Engineer: The target is a YcaO domain-containing protein from Roseburia intestinalis, possibly just one domain of it.

Its sequence is: MERNIEIIDKLHSYVWAKENEIVIKEYFVDNITFDNLRDCLIGNAKILEEDFEKQIYVVTVDSGINNMNGALIVIQRVDNNKLSLAGYAREGWINQHTAEKAILKIIEQIKSKYKECALL

The starting design, a 68-residue minibinder, is: SERERNILRAVAAMSDEERDRAADVLARANGADREDLRAVLDDAGRTGDPEAQRRVIALVELTEIELQ

Modelled complex:
Amino acid sequence: MERNIEIIDKLHSYVWAKENEIVIKEYFVDNITFDNLRDCLIGNAKILEEDFEKQIYVVTVDSGINNMNGALIVIQRVDNNKLSLAGYAREGWINQHTAEKAILKIIEQIKSKYKECALL
Amino acid sequence: SERERNILRAVAAMSDEERDRAADVLARANGADREDLRAVLDDAGRTGDPEAQRRVIALVELTEIELQ
């Protein structure tokens, strides 16, 4: 069974990422709404797209370091208690884990507002 | 944002030759086909297609490329 099809398809509408270049993470969050998710993203990421039908945000997250690549993160509110994220970033010869770091940056912001937020 | 507007303004102002060079640079930086990138740049700059514009913004932001 393929999981996260919608966020991977959305990611591919922006970039030509290979399957092994995409970071997939799922998180439990106690009772999060689409609007509250948006509030967690504002200030820490730039929202490029809001898809209310699919409950998806597409964002870019800056590395915070000059001349270092940013990351593209697609976030879906699967239900009131589950977020799925697909992340992509260009890596050089040495993998800097840019997409994973960007996802953690978003999750840290969510954890600041939701005491129950855990990796699944 | 001001950066996003600057990106789109630069793409809209490009000549055909500038679009070819930008397509090559963006394709190399993003591991993509140059022809695919050229089509996206044409849609964003000439047609003004909002989806293509968002796509260009994402591609530029991911790679820190200057399109000037």

What does the site look like?

Analyst: The target offers two aromatic side chains, Tyr14 and Trp16, and a strand surface including Lys46, Leu48, Thr60, Ala71 and Leu72. The binder's fourth helix spans both, while its third helix and the preceding loop also meet Trp16. All structures and binding effects here are computed, not measured, and reflect a prediction model's judgment of the interface.

Engineer: The first variant changes glutamate 4 to methionine and threonine 63 to serine. What happens?

Analyst: Glu4, in the first helix, grazes target Lys46 and Leu48, and Thr63, in the fourth, grazes target Asn69 and Arg90. Predicted binding is improved, so this becomes the parent sequence for further replacements. Met4 rests against Lys46 and Leu48, probably suiting their hydrocarbon surfaces, though either replacement could be responsible.

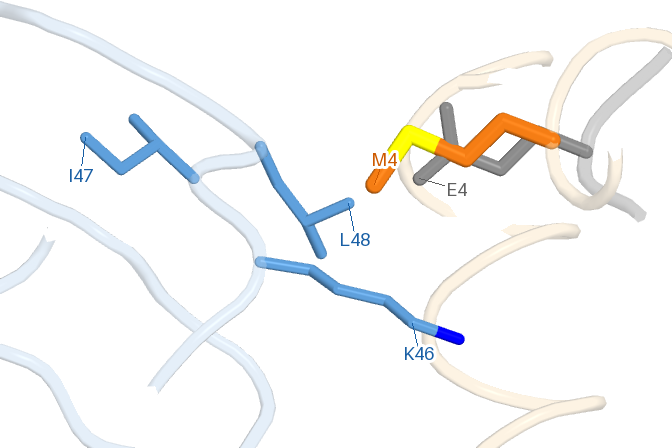
Glutamate 4 to methionine, with the old side chain gray, the new one orange, and target Lys46, Ile47 and Leu48 blue. Each close-up shows one of several predicted models, with close polar atoms joined by dashes; the text counts only contacts that most of the models share.

Engineer: What about serine 63 to isoleucine?

Analyst: Ser63 only brushes target Asn69. Predicted binding is much weaker, and the binder has no reliable placement. Since serine and threonine both fit here, isoleucine may be too large or too nonpolar.

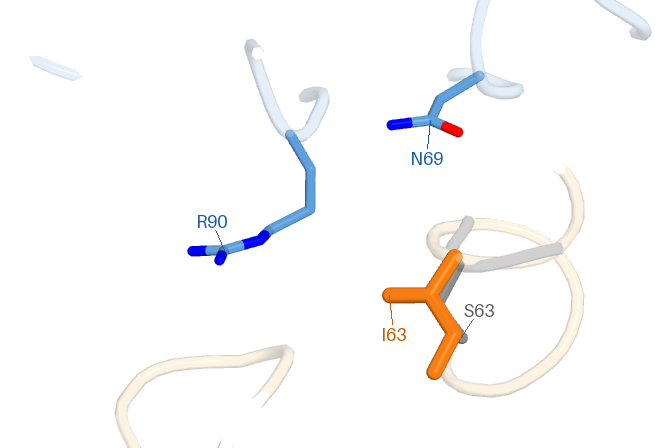
Serine 63 to isoleucine, near target Asn69 and Arg90.

Engineer: And arginine 3 to isoleucine with alanine 32 to aspartate?

Analyst: Arg3 sits near the similarly charged target Lys46, and Ala32, in the loop, lies against target Trp16. The pair is predicted to be very damaging. No convincing complex forms, perhaps because a carboxylate against the tryptophan ring costs more than removing the repulsion saves.

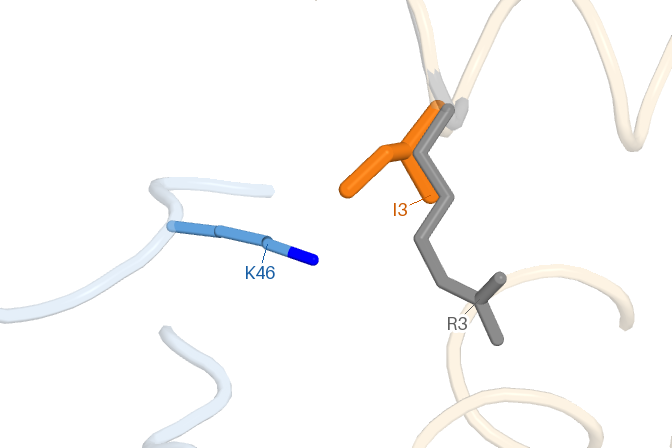
Arginine 3 to isoleucine, overlaid on the parent pose beside target Lys46.

Engineer: How does isoleucine 57 to glutamine fare with leucine 62 to phenylalanine?

Analyst: Both are in the fourth helix, where Ile57 touches target Leu48 and Leu62 meets target Ala71, Leu72 and Tyr88. Predicted binding is sharply reduced, leaving the pose uncertain. Glutamine may spoil a hydrophobic contact, or phenylalanine may crowd its neighbors.

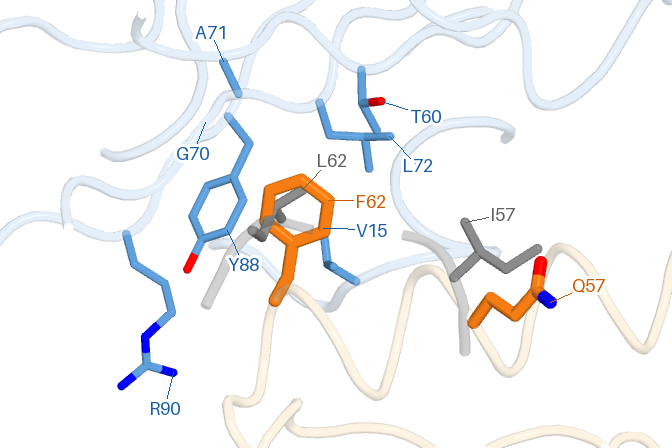
Leucine 62 to phenylalanine and isoleucine 57 to glutamine, with target Ala71, Leu72 and Tyr88.

Engineer: What comes of asparagine 30 to valine plus glutamate 64 to leucine?

Analyst: Asn30, in the second helix, skims target Tyr88 and Arg90, while Glu64, just past the fourth, touches target Met68. This variant is expected to be a weaker binder. Val30 makes a backbone hydrogen bond to Arg90 and Leu64 spreads over target Asn67, Met68 and Asn69, so the contacts don't explain the decline.

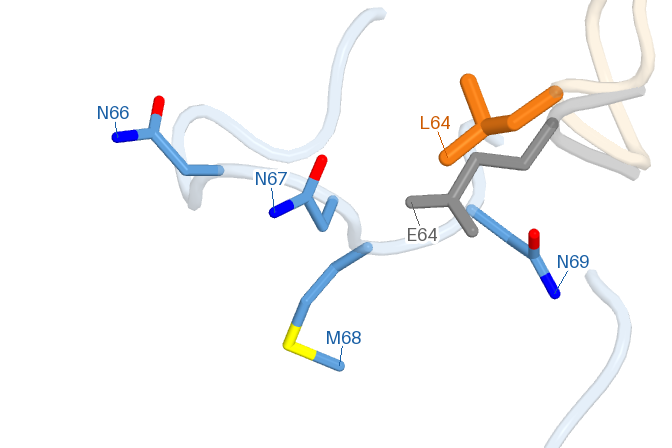
Glutamate 64 to leucine, beside target Asn67, Met68 and Asn69.

Engineer: Take methionine 4 to tyrosine and glycine 31 to tryptophan.

Analyst: Met4 leans on target Lys46 and Leu48, and the loop residue Gly31 hardly reaches target Arg90. The pair is predicted to weaken binding. Trp31 adds little contact. Tyr4 hydrogen-bonds to target Thr60 and the Lys46 backbone, but binder Glu61 loses its salt bridge to Lys46, which may help outweigh the gains.

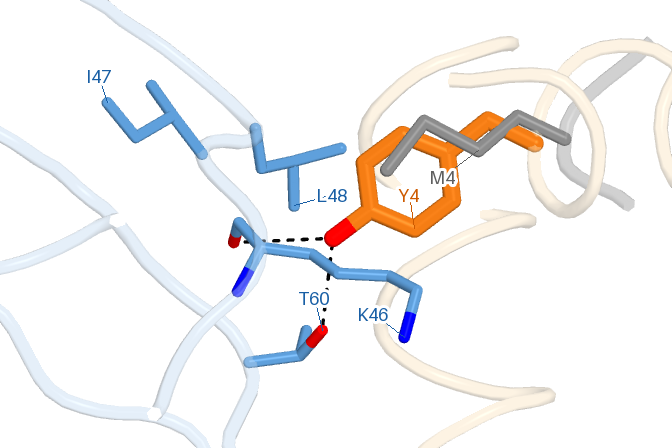
Methionine 4 to tyrosine, with target Lys46, Leu48 and Thr60.

Engineer: What does leucine 62 to threonine do alone?

Analyst: Leu62 nestles against target Ala71, Leu72 and Tyr88. Predicted binding is far weaker, with no dependable pose. This isolates the position and suggests that a short, polar side chain cannot fill that largely hydrophobic patch.

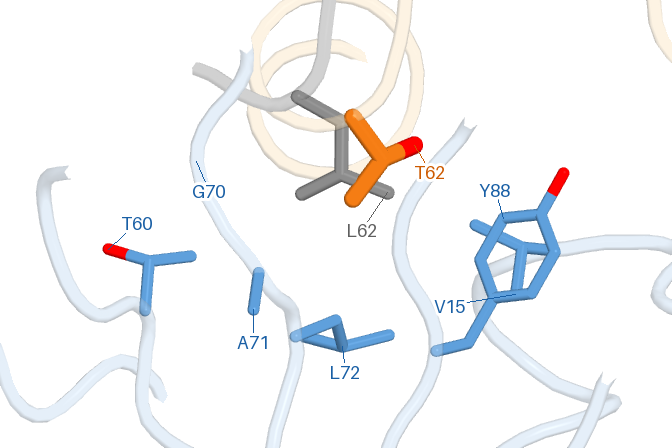
Leucine 62 to threonine, among target Ala71, Leu72 and Tyr88.

Engineer: And alanine 58 to serine with glutamate 61 to aspartate?

Analyst: Ala58 lies against target Tyr14, while Glu61 pairs with target Lys46 and touches Thr60. These replacements are predicted to weaken binding greatly, and the complex is unresolved. A hydroxyl may be unwelcome against the ring, or aspartate too short for the salt bridge.

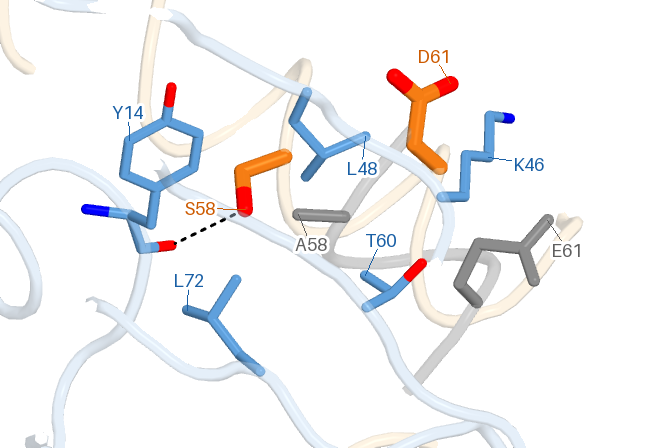
Alanine 58 to serine and glutamate 61 to aspartate, with target Tyr14, Lys46 and Thr60.

Engineer: How about leucine 37 to valine?

Analyst: Leu37, in the third helix, contacts target Trp16. Predicted binding is much stronger, making this the parent sequence. Val37 keeps that contact, and binder Val40 joins it. Binder Ala29 gains a backbone hydrogen bond to target Asn69, and binder Arg54 trades its salt bridge with target Glu49 for a hydrogen bond to Ser13. The smaller side chain probably lets the binder settle differently around Trp16.

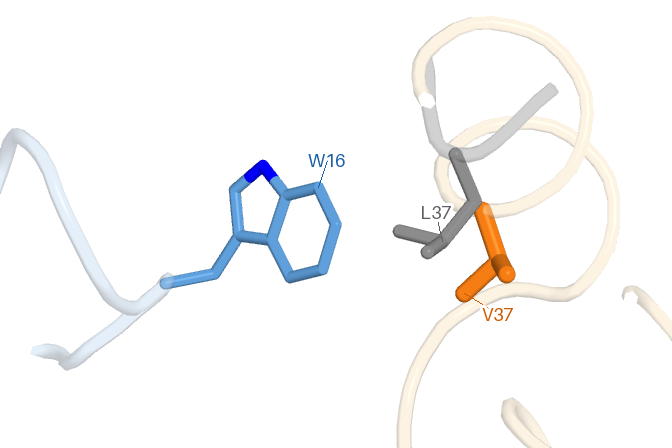
Leucine 37 to valine, beside target Trp16.

Engineer: What follows from alanine 32 to valine and valine 40 to alanine?

Analyst: Both residues touch target Trp16. The combination is predicted to be advantageous and is carried forward. Both new side chains still meet the ring, while binder Val37 no longer does. Shifting bulk from helix to loop may cradle it better.

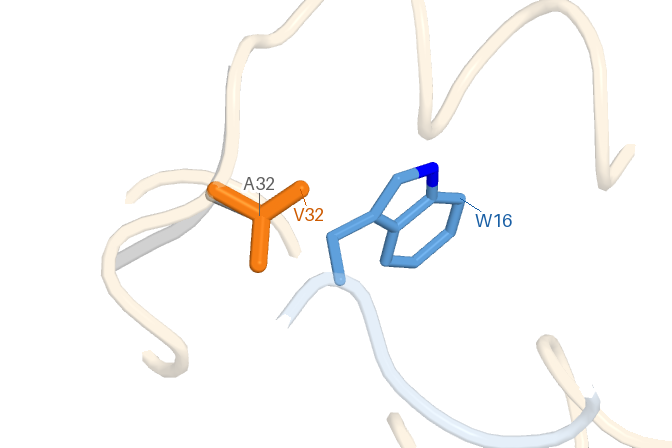
Alanine 32 to valine, beside target Trp16.

Engineer: Consider valine 32 to tryptophan with arginine 54 to isoleucine.

Analyst: Val32 rests on target Trp16, and Arg54 bonds to target Ser13 and lies along Tyr14. Predicted binding is greatly reduced. Trp32 adds hydrogen bonds to target Tyr88 and the Trp16 backbone, but the Ser13 bond disappears, as does binder Arg55's bond to target His12 and Ile57's contact with target Leu48. The fourth helix may be pushed out of position.

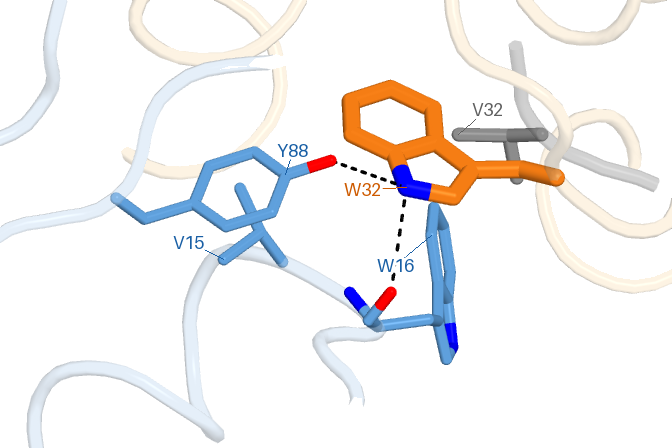
Valine 32 to tryptophan, with target Val15, Trp16 and Tyr88.

Engineer: What of alanine 58 to tyrosine and serine 63 to threonine?

Analyst: Ala58 faces target Tyr14, and Ser63 lightly touches target Asn69. This is expected to be a far weaker binder, with no trustworthy placement. The starting design accommodates Thr63, so crowding by Tyr58 is the likelier cause.

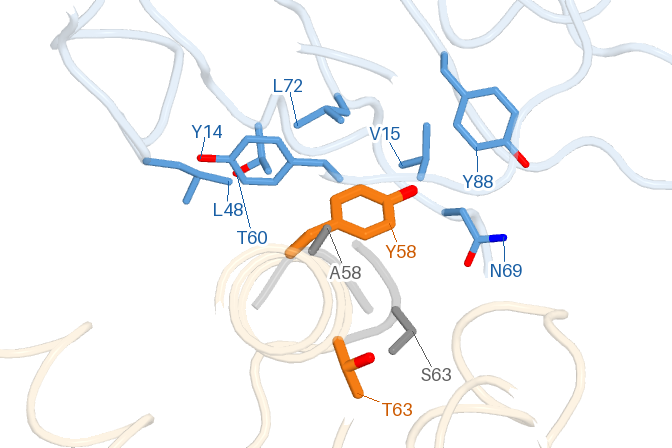
Alanine 58 to tyrosine and serine 63 to threonine, with target Tyr14, Asn69 and Leu72.

Engineer: And alanine 40 to isoleucine plus leucine 59 to serine?

Analyst: Both flank target Trp16. Predicted binding is much reduced, and the docking is uncertain. Serine probably strips hydrophobic cover from the ring, though isoleucine could also crowd it.

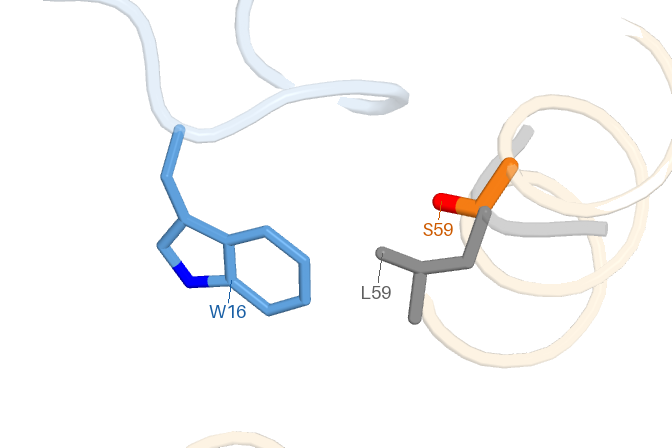
Leucine 59 to serine, overlaid on the parent pose beside target Trp16.

Engineer: How does arginine 28 to methionine do with leucine 62 to serine?

Analyst: Arg28, in the second helix, just reaches target Arg90. Leu62 now contacts target Thr60, Gly70, Ala71 and Leu72, with a hydrogen bond between its backbone and Gly70's. The variant is predicted to be severely damaging. It lacks a credible pose, echoing threonine at 62, so losing leucine is the main suspect.

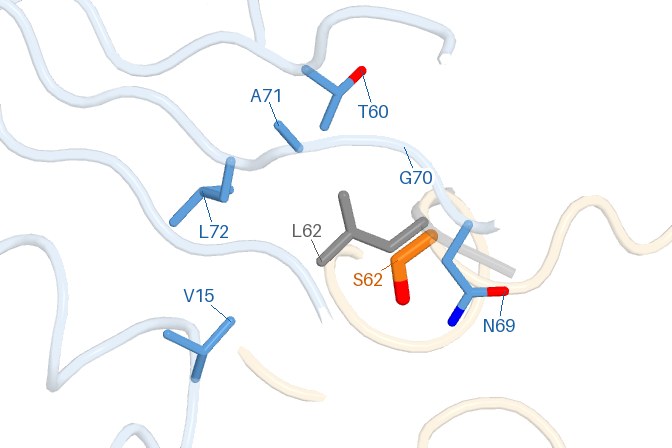
Leucine 62 to serine, overlaid on the parent pose with target Thr60, Gly70, Ala71 and Leu72.

Engineer: What about arginine 55 to lysine and glutamate 64 to serine?

Analyst: Arg55 lies across target Tyr14 and Trp16 and bonds to the His12 backbone, while Glu64 sits near the like charge of target Asp62. The pair is predicted to strengthen binding and enters the parent sequence. Lys55 keeps those contacts and adds a bond to the backbone of target Ser13, and Ser64 has no consistent partner. The extra bond, relief of repulsion, or both could account for it.

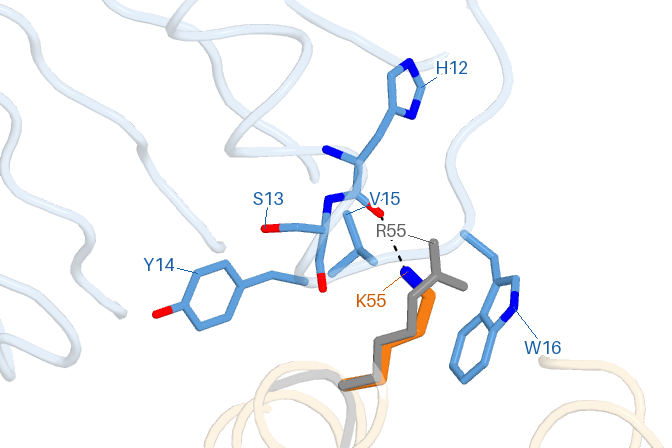
Arginine 55 to lysine, with target His12, Ser13, Tyr14 and Trp16.

Engineer: And arginine 54 to alanine with leucine 59 to phenylalanine?

Analyst: Arg54 engages target Ser13 and Tyr14, and Leu59 covers target Trp16. Predicted binding is far weaker, without a settled arrangement. Alanine cannot make arginine's side-chain hydrogen bonds, and phenylalanine may fit poorly against Trp16, but their effects can't be separated.

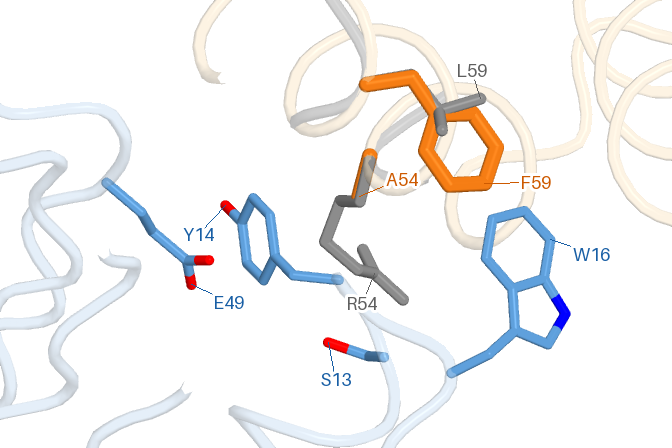
Arginine 54 to alanine and leucine 59 to phenylalanine, overlaid on the parent pose with target Ser13, Tyr14 and Trp16.

Engineer: What happens with alanine 29 to leucine and leucine 62 to histidine?

Analyst: Ala29's backbone bonds to target Asn69 and Arg90, and Leu62 occupies the patch around target Ala71 and Leu72. Predicted binding is heavily reduced, and no clear pose emerges. Histidine's polar ring probably suits the patch poorly, though Leu29 might also interfere.

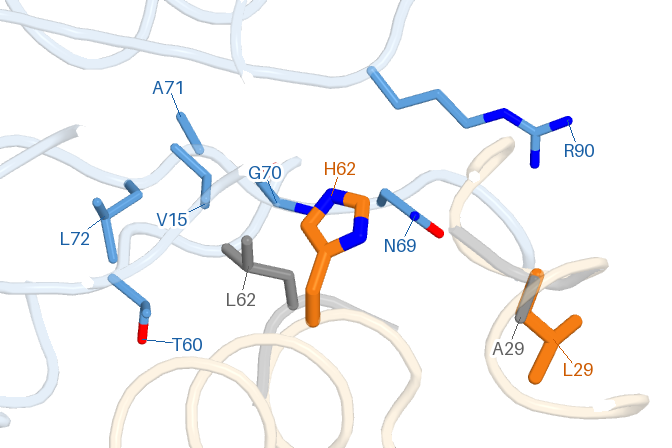
Leucine 62 to histidine and alanine 29 to leucine, with target Asn69, Ala71, Leu72 and Arg90.

Engineer: Which design comes out best overall?

Analyst: The one carrying Met4, Val32, Val37, Ala40, Lys55, Ser63 and Ser64. Its predicted binding is much stronger than the starting design's, and its interface is modelled with confidence.

Its sequence is: SERMRNILRAVAAMSDEERDRAADVLARANGVDREDVRAALDDAGRTGDPEAQRKVIALVELSSIELQ

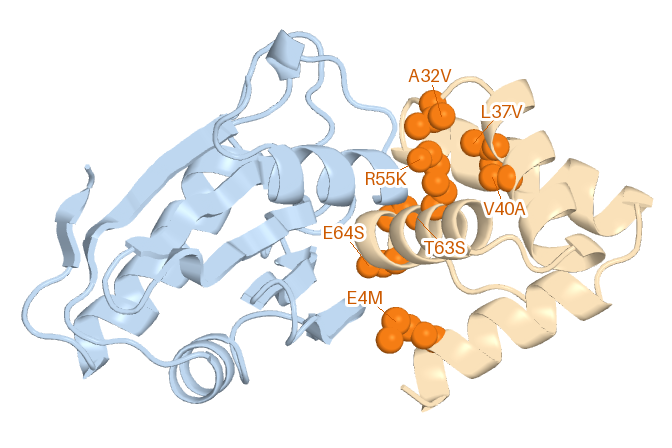
The final complex, with the target pale blue, the binder pale orange, and side chains that differ from the start as orange spheres.

Engineer: So what does this target want from a binder?

Analyst: The predictions favor leucine at binder position 62, against target Thr60, Gly70, Ala71 and Leu72. Every variant replacing it fares far worse, though only threonine appears alone. Around target Trp16 they favor modest aliphatic side chains: Val32, Ala40 and Leu59, with valine over leucine at 37, the clearest single gain.

The remaining evidence comes mostly from paired replacements. It favors a small Ala58 against target Tyr14, with the long hydrogen-bond donors Arg54 and Lys55 reaching target Ser13 and His12. Hydrophobic Met4 and Ile57 cover target Leu48, Glu61 pairs with target Lys46, and serine suits binder positions 63 and 64.

The predictions argue against polar replacements at the hydrophobic contacts, isoleucine at 63, and new aromatic bulk, which accompanies weaker predicted binding even where it adds contacts.